# Antibody recognition of a DUF3343 domain

This site on the DUF3343 domain-containing protein from Eubacteriales posed a mixed chemical problem. Its helices and strands placed tyrosine rings and aliphatic groups beside lysine and arginine, whose charges are costly to remove from water.

Target sequence: MSECYLSLVSLTYAYKAKESLRRRGISCRIVYTPEHLHTRGCGYSVAVQGDCERAARVLRQDGIKILN

Starting antibody Fv: VH: QVQLVQSGAEVKKPGASVKVSCKASGYTFTYYPMEWVRQAPRQGLEWMGEISPYRQTTRLNQKFKDRVTMTRDTSTSTVYMELSSLRSEDTAVYYCARFEHGSGFDYWGQGTLVTVSS VL: DIVMTQTPLSLSVTPGQPASISCRSSQSLVDSLGYTFTYWYLHKPGQPPQLLIYDVSRRFSGVPDRFSGSGSGTDFTLKISRVEAEDVGVYYCMQSLNRLYTFGGGTKVEIK

Backbone model:
Amino acid sequence: MSECYLSLVSLTYAYKAKESLRRRGISCRIVYTPEHLHTRGCGYSVAVQGDCERAARVLRQDGIKILN
Amino acid sequence: QVQLVQSGAEVKKPGASVKVSCKASGYTFTYYPMEWVRQAPRQGLEWMGEISPYRQTTRLNQKFKDRVTMTRDTSTSTVYMELSSLRSEDTAVYYCARFEHGSGFDYWGQGTLVTVSS
Amino acid sequence: DIVMTQTPLSLSVTPGQPASISCRSSQSLVDSLGYTFTYWYLHKPGQPPQLLIYDVSRRFSGVPDRFSGSGSGTDFTLKISRVEAEDVGVYYCMQSLNRLYTFGGGTKVEIK
């Protein structure tokens, strides 16, 4: 299974993202943002196994901005 | 599988320094900080500090701030912790552990016994 | 520094019986967003510590469901519904408020 990385504005938002995904049954890890995905203001991403589009949709539905 | 393999046991005299290594494998080294935790005989676990996956940025327990140095070598996936001005109270098993912000100290090294005696 | 006080210091448990370990913090562990991050670790003889519980009540991957965590504010509990021989070791709570990690003093669990 490949992992996808969804970059967040801050560590605070990475925790919010993890909780949002957990409530919908999606496990993730919080990692430092991979260098090729670096954006302003954030060094953290959630690493999700599997369906990245579903995870991204969940976060957007909860109002969590994804930087990549 | 995630593995953290530490250097072997050391015997030191008071006033000396010790440098313990922790080699990581089975995950992307630069995604996670590395922590150092020690346990003295008949005592609990004590957090010493953290080294960031980027550069050599550290956060240290104030108790050890003046005596501990942590470095990392990304090319070998290895973290080092050096404790200077050793005292008998520094006799302990020293662990490296990976920190995952969503779950805690999820993987630990096997530990390195450091004995400080005159 | 936030002090984590564990009770009891040791437990001697008949196999198959429940065990309960308490951890009390010197101040509230609720962060500025209302989250609480506490952890439980098991240090078995001859092995490095292993993560059991995170975020107060969440079991880490591979941890049997006989382990459960609960609590809020300053009071936290680890319960083992039916103690087994492989559960022998020293249990530690930990807190991570402000990313400054402190452990409880440990609770030794033995089989009698």
């Amino acid at each position: 299974m490949s992992e996808c990385y969804l970059s967040l504005v801050s560590l605070t938002y990475a925790y919010k993202a993890k909780e949002s995904l957990r409530r919908r049954g999606i496990s993730c890890r919080i990692v430092y943002t991979p260098e090729h995905l670096h954006t302003r203001g954030c060094g953290y991403s959630v690493a999700v196994q599997g369906d990245c589009e579903r995870a991204a949709r969940v976060l957007r539905q909860d109002g969590i901005k994804i930087l990549n | 599988q995630v593995q953290l393999v530490q250097s072997g046991a050391e015997v030191k005299k008071p006033g000396a320094s010790v440098k313990v290594s922790c080699k990581a494998s089975g995950y992307t080294f630069t995604y996670y900080p590395m922590e150092w935790v020690r346990q003295a005989p008949r005592q609990g676990l004590e957090w010493m500090g953290e080294i960031s996956p980027y550069r050599q940025t550290t956060r240290l327990n104030q108790k050890f701030k003046d005596r501990v140095t942590m470095t990392r070598d990304t090319s070998t996936s290895t973290v080092y912790m050096e404790l200077s001005s050793l005292r008998s109270e520094d006799t302990a098993v020293y662990y490296c552990a990976r920190f995952e912000h969503g779950s805690g100290f999820d993987y630990w090294g096997q530990g390195t016994l450091v004995t400080v005696s005159s | 520094d936030i002090v984590m006080t564990q009770t009891p210091l040791s437990l001697s448990v008949t196999p198959g019986q429940p065990a309960s370990i308490s951890c009390r913090s010197s101040q509230s562990l609720v962060d500025s967003l209302g989250y609480t991050f506490t952890y439980w670790y098991l240090h078995k003889p001859g092995q490095p510590p292993q993560l059991l519980i995170y975020d107060v009540s969440r079991r880490f991957s591979g941890v049997p469901d006989r382990f459960s965590g609960s609590g809020s504010g300053t009071d936290f509990t680890l319960k083992i519904s039916r103690v087994e021989a492989e559960d022998v070791g020293v249990y530690y709570c930990m807190q991570s408020l402000n990313r400054l990690y402190t452990f409880g003093g440990g609770t030794k669990v033995e089989i009698k």

Every structure and binding effect described here was computed rather than measured. HC and LC mark the antibody's heavy and light chains, each numbered sequentially, and the template is the best design at the start of a round.

## LC Leu33 to Asn

LC Leu33, in CDR-L1, rested against target Thr12. The predicted affinity conferred by Asn exceeded that of the template, and the mutation was kept. Asn preserved the contact and added a hydrogen bond, suggesting that a polar partner suited threonine. Contacts with target Tyr32 also shifted, from HC Pro53 and Tyr54 to HC Ser52.

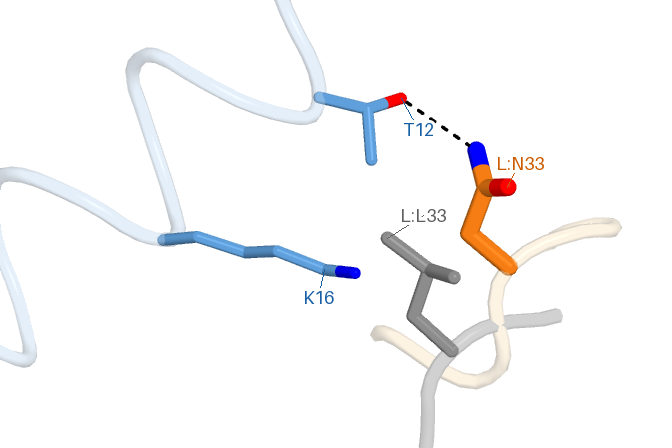
LC Leu33 (gray) to Asn (orange), with target Thr12 and Lys16 (blue). In every panel, a dashed line is a polar contact in that particular model; the text follows the consensus of the predictions, so the two can differ.

## HC Tyr31 to Gly

HC Tyr31, in CDR-H1, lay against target Tyr5, Val31 and Pro34 and shared a backbone hydrogen bond with target Tyr32. I'd call Gly a predicted loser for binding. The hydrogen bond survived, so the lost side-chain packing probably explained the cost.

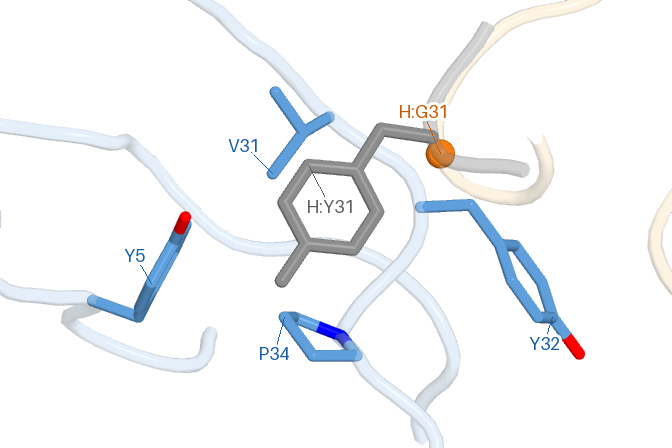
HC Tyr31 to Gly, with target Tyr5, Val31, Tyr32 and Pro34.

## HC Tyr31 to Ile, HC Gly102 to Pro, LC Asn33 to Gln

HC Tyr31 covered the patch around target Val31, the HC Gly102 backbone hydrogen-bonded to target Lys18, and LC Asn33 engaged target Thr12. With Ile, Pro and Gln in their places, predicted binding came out far weaker than for the template. No reliable complex emerged, and no single mutation could be blamed.

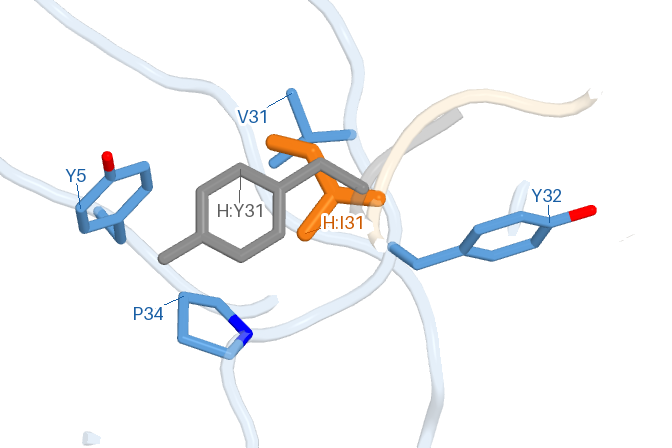
HC Tyr31 to Ile, overlaid on the template's pose, with target Tyr5, Val31, Tyr32 and Pro34.

## HC Pro33 to Val

HC Pro33, in CDR-H1, sat against target Tyr32. The computed affinity conferred by Val trailed far behind the template's. The variant could not be placed with confidence, but proline's ring may have both shaped the loop and fitted the tyrosine.

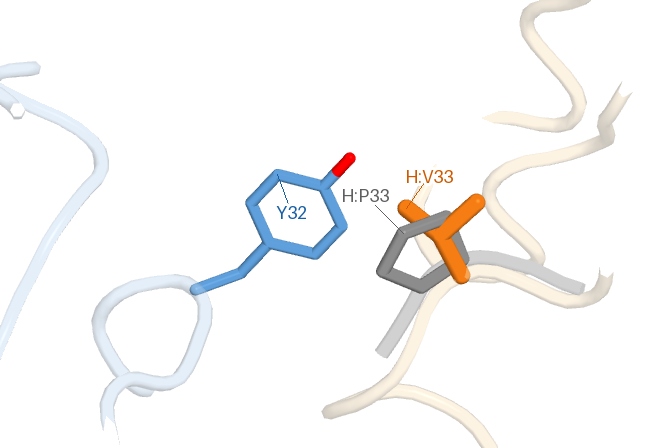
HC Pro33 to Val, overlaid on the template's pose, with target Tyr32.

## HC Gly102 to Ile

HC Gly102, in CDR-H3, met target Lys18 through its backbone. I'd call Ile a heavy loser for predicted binding. No dependable structure showed why, though a branched side chain might have crowded the interface or strained the loop.

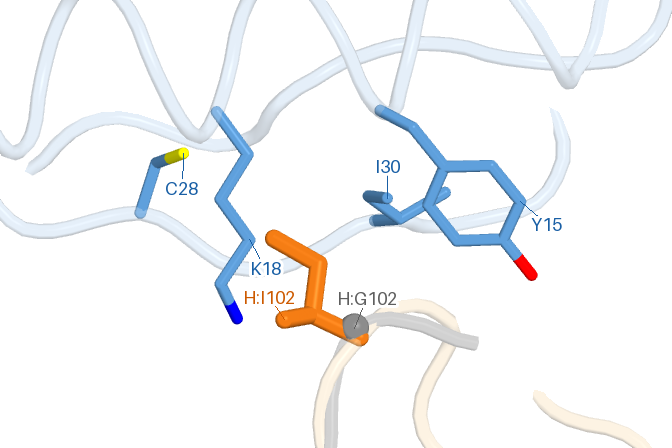
HC Gly102 to Ile, overlaid on the template's pose, with target Tyr15, Lys18, Cys28 and Ile30.

## HC Pro33 to Tyr

HC Pro33 offered target Tyr32 a compact ring. With Tyr there, modelled binding came out far weaker than for the template. Its contacts were uncertain, but any aromatic stacking apparently failed to make up for proline.

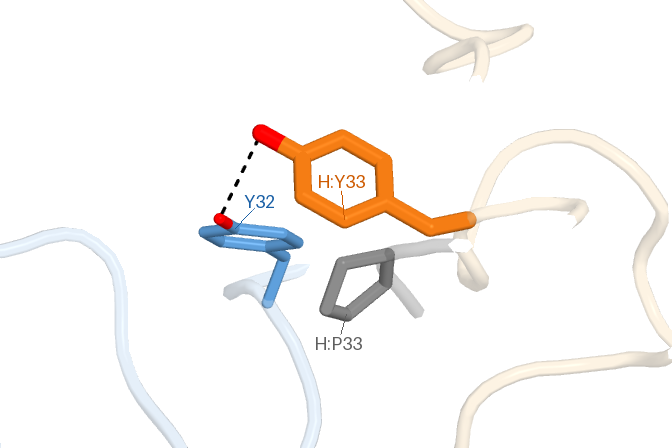
HC Pro33 to Tyr, with target Tyr32.

## HC Pro33 to Phe

Phe put an aromatic ring without a hydroxyl in place of the same proline beside target Tyr32. The predicted affinity again fell far below the template's, without a trustworthy pose. Together, the replacements suggested a need for proline's shape and rigidity beyond mere hydrophobicity.

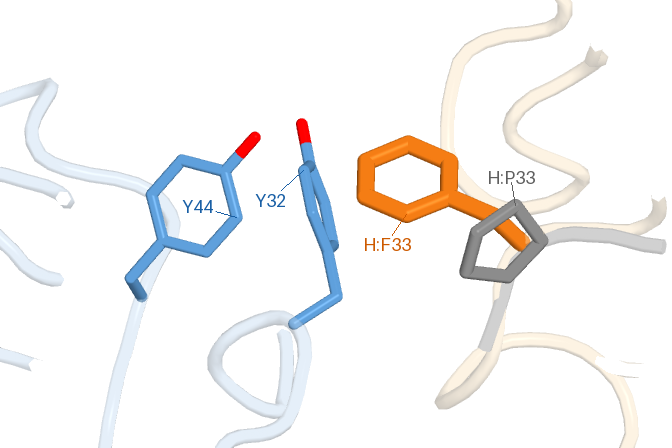
HC Pro33 to Phe, with target Tyr32 and Tyr44.

## HC Ser52 to Trp

HC Ser52, in CDR-H2, touched target Tyr32 and hydrogen-bonded to it. I'd call Trp a loser by a wide margin in computed binding. The geometry remained unresolved; plausibly the indole was too bulky, or the serine hydroxyl was missed.

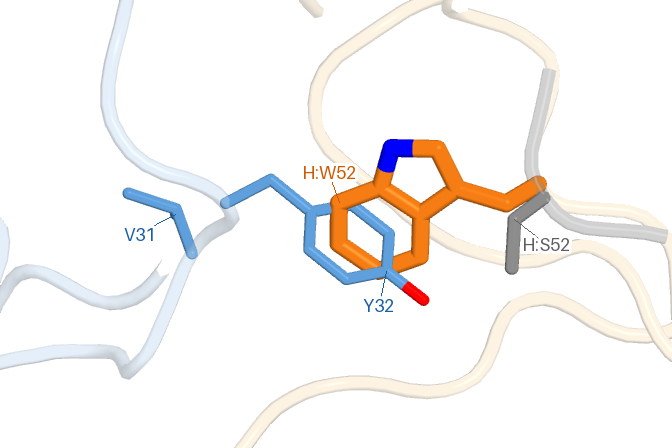
HC Ser52 to Trp, overlaid on the template's pose, with target Val31 and Tyr32.

## HC Tyr31 to Pro, LC Tyr35 to Phe, LC Arg58 to Gly

HC Tyr31 held its patch around target Val31, while LC Tyr35 grazed target Thr12 and Lys16. LC Arg58 formed a salt bridge with target Glu19 but lay against the like-charged target Arg22. With Pro, Phe and Gly substituted, predicted binding came out far weaker, and no credible pose resulted. Proline cannot donate a backbone hydrogen bond, a possible liability here, but its effect was not isolated.

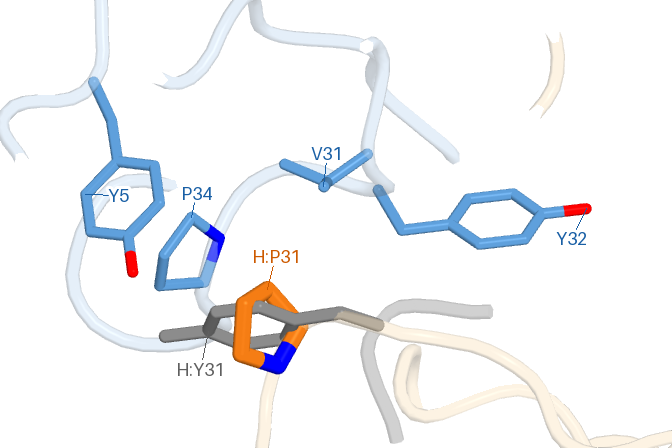
HC Tyr31 to Pro, with target Tyr5, Val31, Tyr32 and Pro34.

## LC Asp31 to His

LC Asp31, in CDR-L1, made no persistent contact with the target. The modelled affinity conferred by His exceeded the template's, and it was carried forward. His only brushed target Thr12. HC Pro53 and Tyr54 regained target Tyr32, and HC Gly102 switched its hydrogen bond from target Lys18 to Tyr15. Hydrogen bonds from HC Glu100 to target Ile30 and from LC Asn33 to target Thr12 disappeared. These exchanges did not clearly explain the gain.

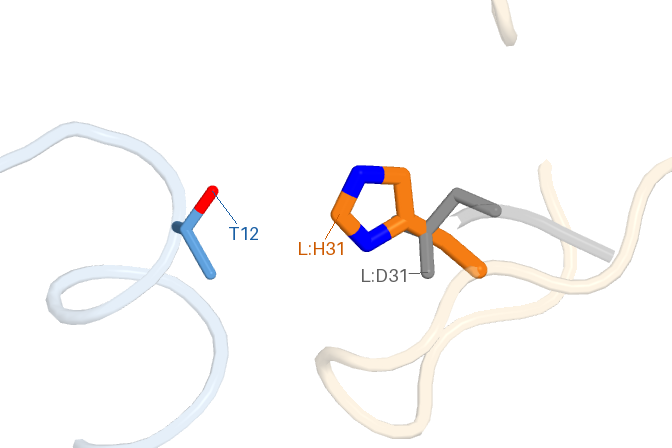
LC Asp31 to His, with the old binder overlaid on the new pose near target Thr12.

## LC His31 to Tyr

LC His31 lay just within reach of target Thr12. I'd call Tyr a severe loser for predicted binding. It gained a hydrogen bond to that threonine, but LC Ser32 lost its backbone bond to target Lys16, and LC Asn33 left target Tyr15. The larger ring may have displaced the loop.

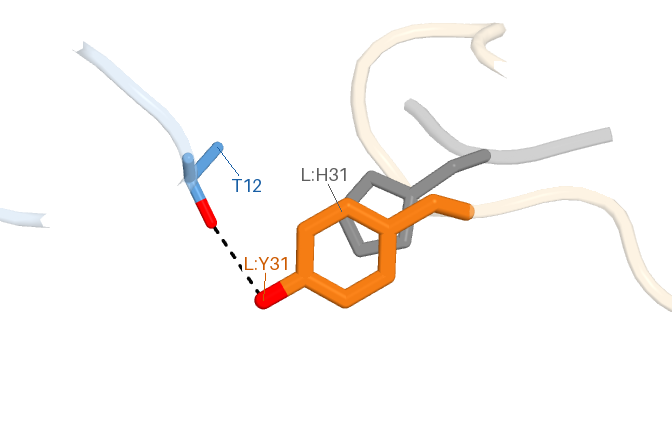
LC His31 to Tyr, with target Thr12.

## LC Asn33 to Gln, LC Phe37 to Lys, LC Arg58 to Phe

LC Asn33 contacted target Thr12 and Tyr15, LC Phe37 met the same tyrosine, and LC Arg58 abutted target Arg22. With Gln, Lys and Phe installed, computed binding came out stronger than for the template, and all three were kept. They lay against target Thr12, Tyr15 and Arg22, respectively.

HC Glu100 recovered its bond to target Ile30 and HC His101 shifted its packing from target Tyr15 to Tyr44, while backbone bonds to target Tyr15 and Lys16 lapsed. Replacing charge repulsion with an aromatic face beside arginine was a plausible benefit, although the credit belonged to the group.

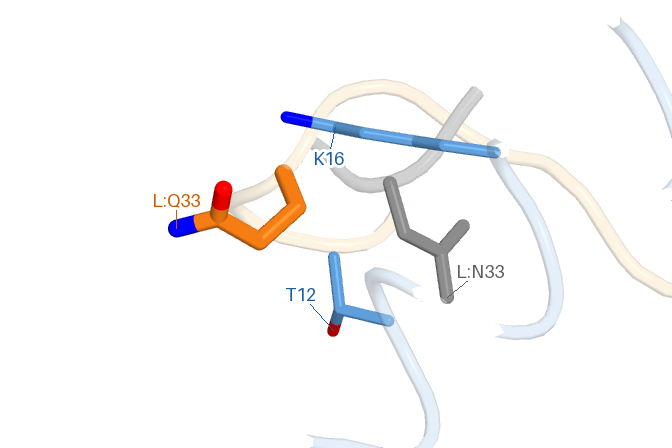
LC Asn33 to Gln, with the old binder overlaid on the new pose near target Thr12 and Lys16.

## HC Pro53 to Thr

HC Pro53, in CDR-H2, leaned on target Tyr32. The predicted affinity conferred by Thr roughly equalled that of the template, which was retained. Thr made only glancing contact, suggesting that this packing contributed little.

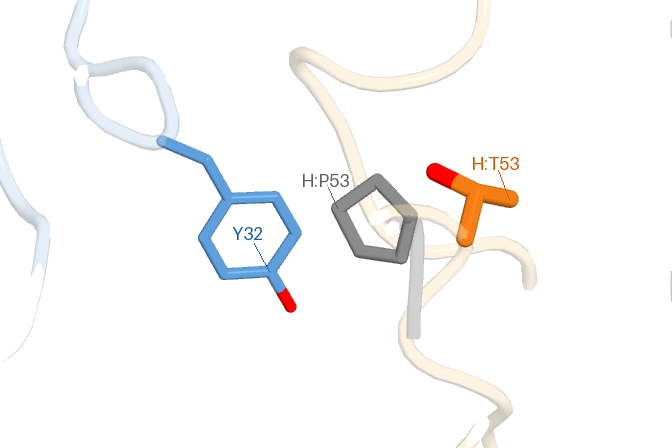
HC Pro53 to Thr, with target Tyr32.

## LC Phe58 to Ile

LC Phe58, in CDR-L2, flanked target Arg22. I'd call Ile a loser for modelled binding. It still reached the arginine, so the aromatic ring probably offered something more, perhaps a cation–π attraction.

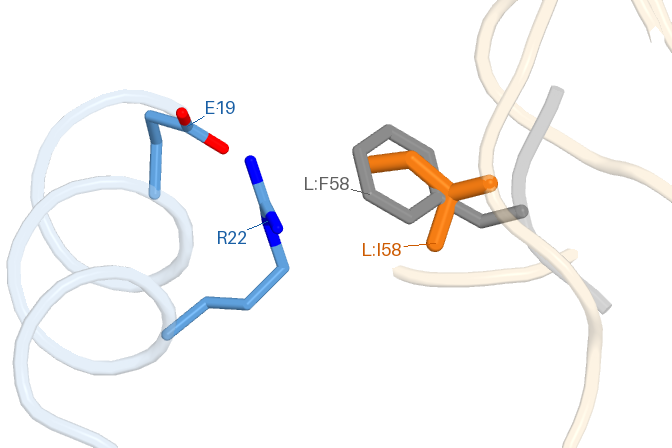
LC Phe58 to Ile, with target Glu19 and Arg22.

## HC Tyr31 to Val

HC Tyr31 still spanned target Tyr5, Val31 and Pro34. With Val, predicted binding came out about equal, and the template stood. Val kept the backbone hydrogen bond and nestled against target Val31, Tyr32 and Pro34, although HC His101 lost its bond to target Tyr15. A smaller nonpolar side chain apparently sufficed where glycine had not.

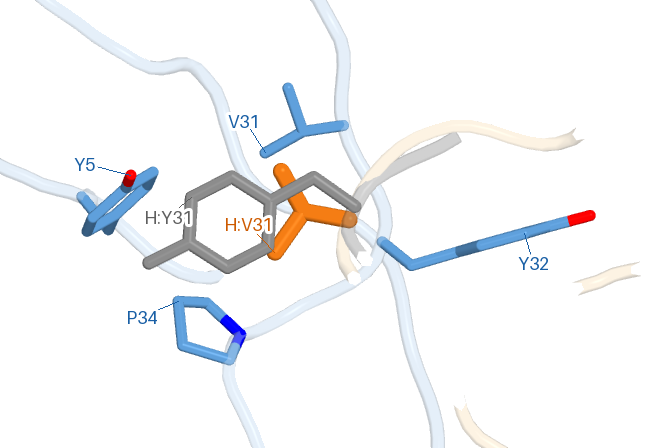
HC Tyr31 to Val, with target Tyr5, Val31, Tyr32 and Pro34.

## LC Tyr54 to Ala

LC Tyr54, a framework residue, skimmed target Lys18 and Arg22. The computed affinity conferred by Ala trailed the template's. Ala made no lasting contact, and although CDR-H3 gained interactions with target Tyr15, Lys18 and Arg22, HC Pro33 parted from target Tyr32. The framework ring may have helped orient the antibody.

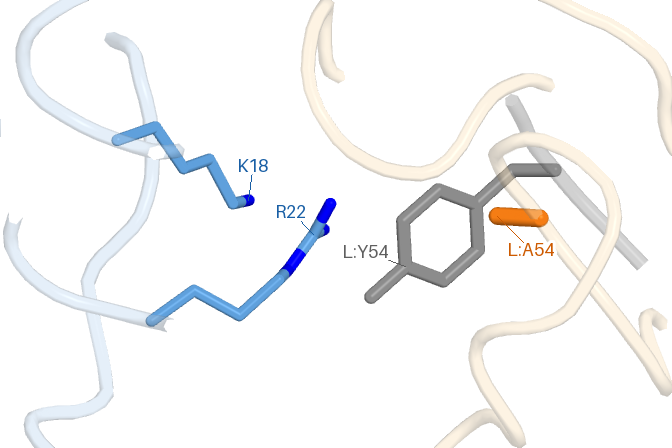
LC Tyr54 to Ala, with target Lys18 and Arg22.

## What the site asked of a binder

The best design carried LC Asp31 to His, Leu33 to Gln, Phe37 to Lys and Arg58 to Phe. Its predicted binding was far stronger than the starting design's, and its interface was modelled with moderate confidence.

Final sequence: VH: QVQLVQSGAEVKKPGASVKVSCKASGYTFTYYPMEWVRQAPRQGLEWMGEISPYRQTTRLNQKFKDRVTMTRDTSTSTVYMELSSLRSEDTAVYYCARFEHGSGFDYWGQGTLVTVSS VL: DIVMTQTPLSLSVTPGQPASISCRSSQSLVHSQGYTKTYWYLHKPGQPPQLLIYDVSFRFSGVPDRFSGSGSGTDFTLKISRVEAEDVGVYYCMQSLNRLYTFGGGTKVEIK

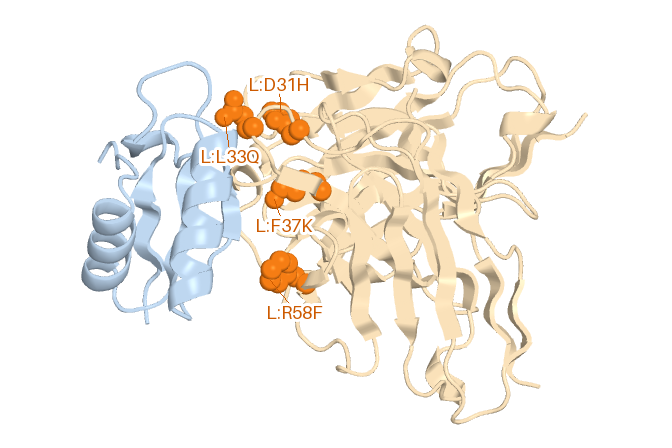
The final complex, with the target pale blue, the binder pale orange and side chains changed from the start as orange spheres.

The predictions favored a heavy chain fitted closely to the target's strands: Tyr or Val for packing at HC 31, proline at HC 33 against target Tyr32, and the small Ser and Gly at HC 52 and 102. HC Tyr32 and Glu100 engaged target Arg29, and HC His101 reached target Leu11, Tyr15, Ile30 and Tyr44, although no mutation tested those three antibody residues.

Along the helical face, the predictions favored His over Asp or Tyr at LC 31, Tyr at LC 54, and an aromatic ring at LC 58 beside target Arg22, which also formed a salt bridge with LC Asp55. LC Gln33 and Lys37 were supported only as part of a group. The changes to avoid were replacing HC Pro33, stripping the side chain from HC 31 or LC 54, and putting bulky residues at HC 52, HC 102 or LC 31.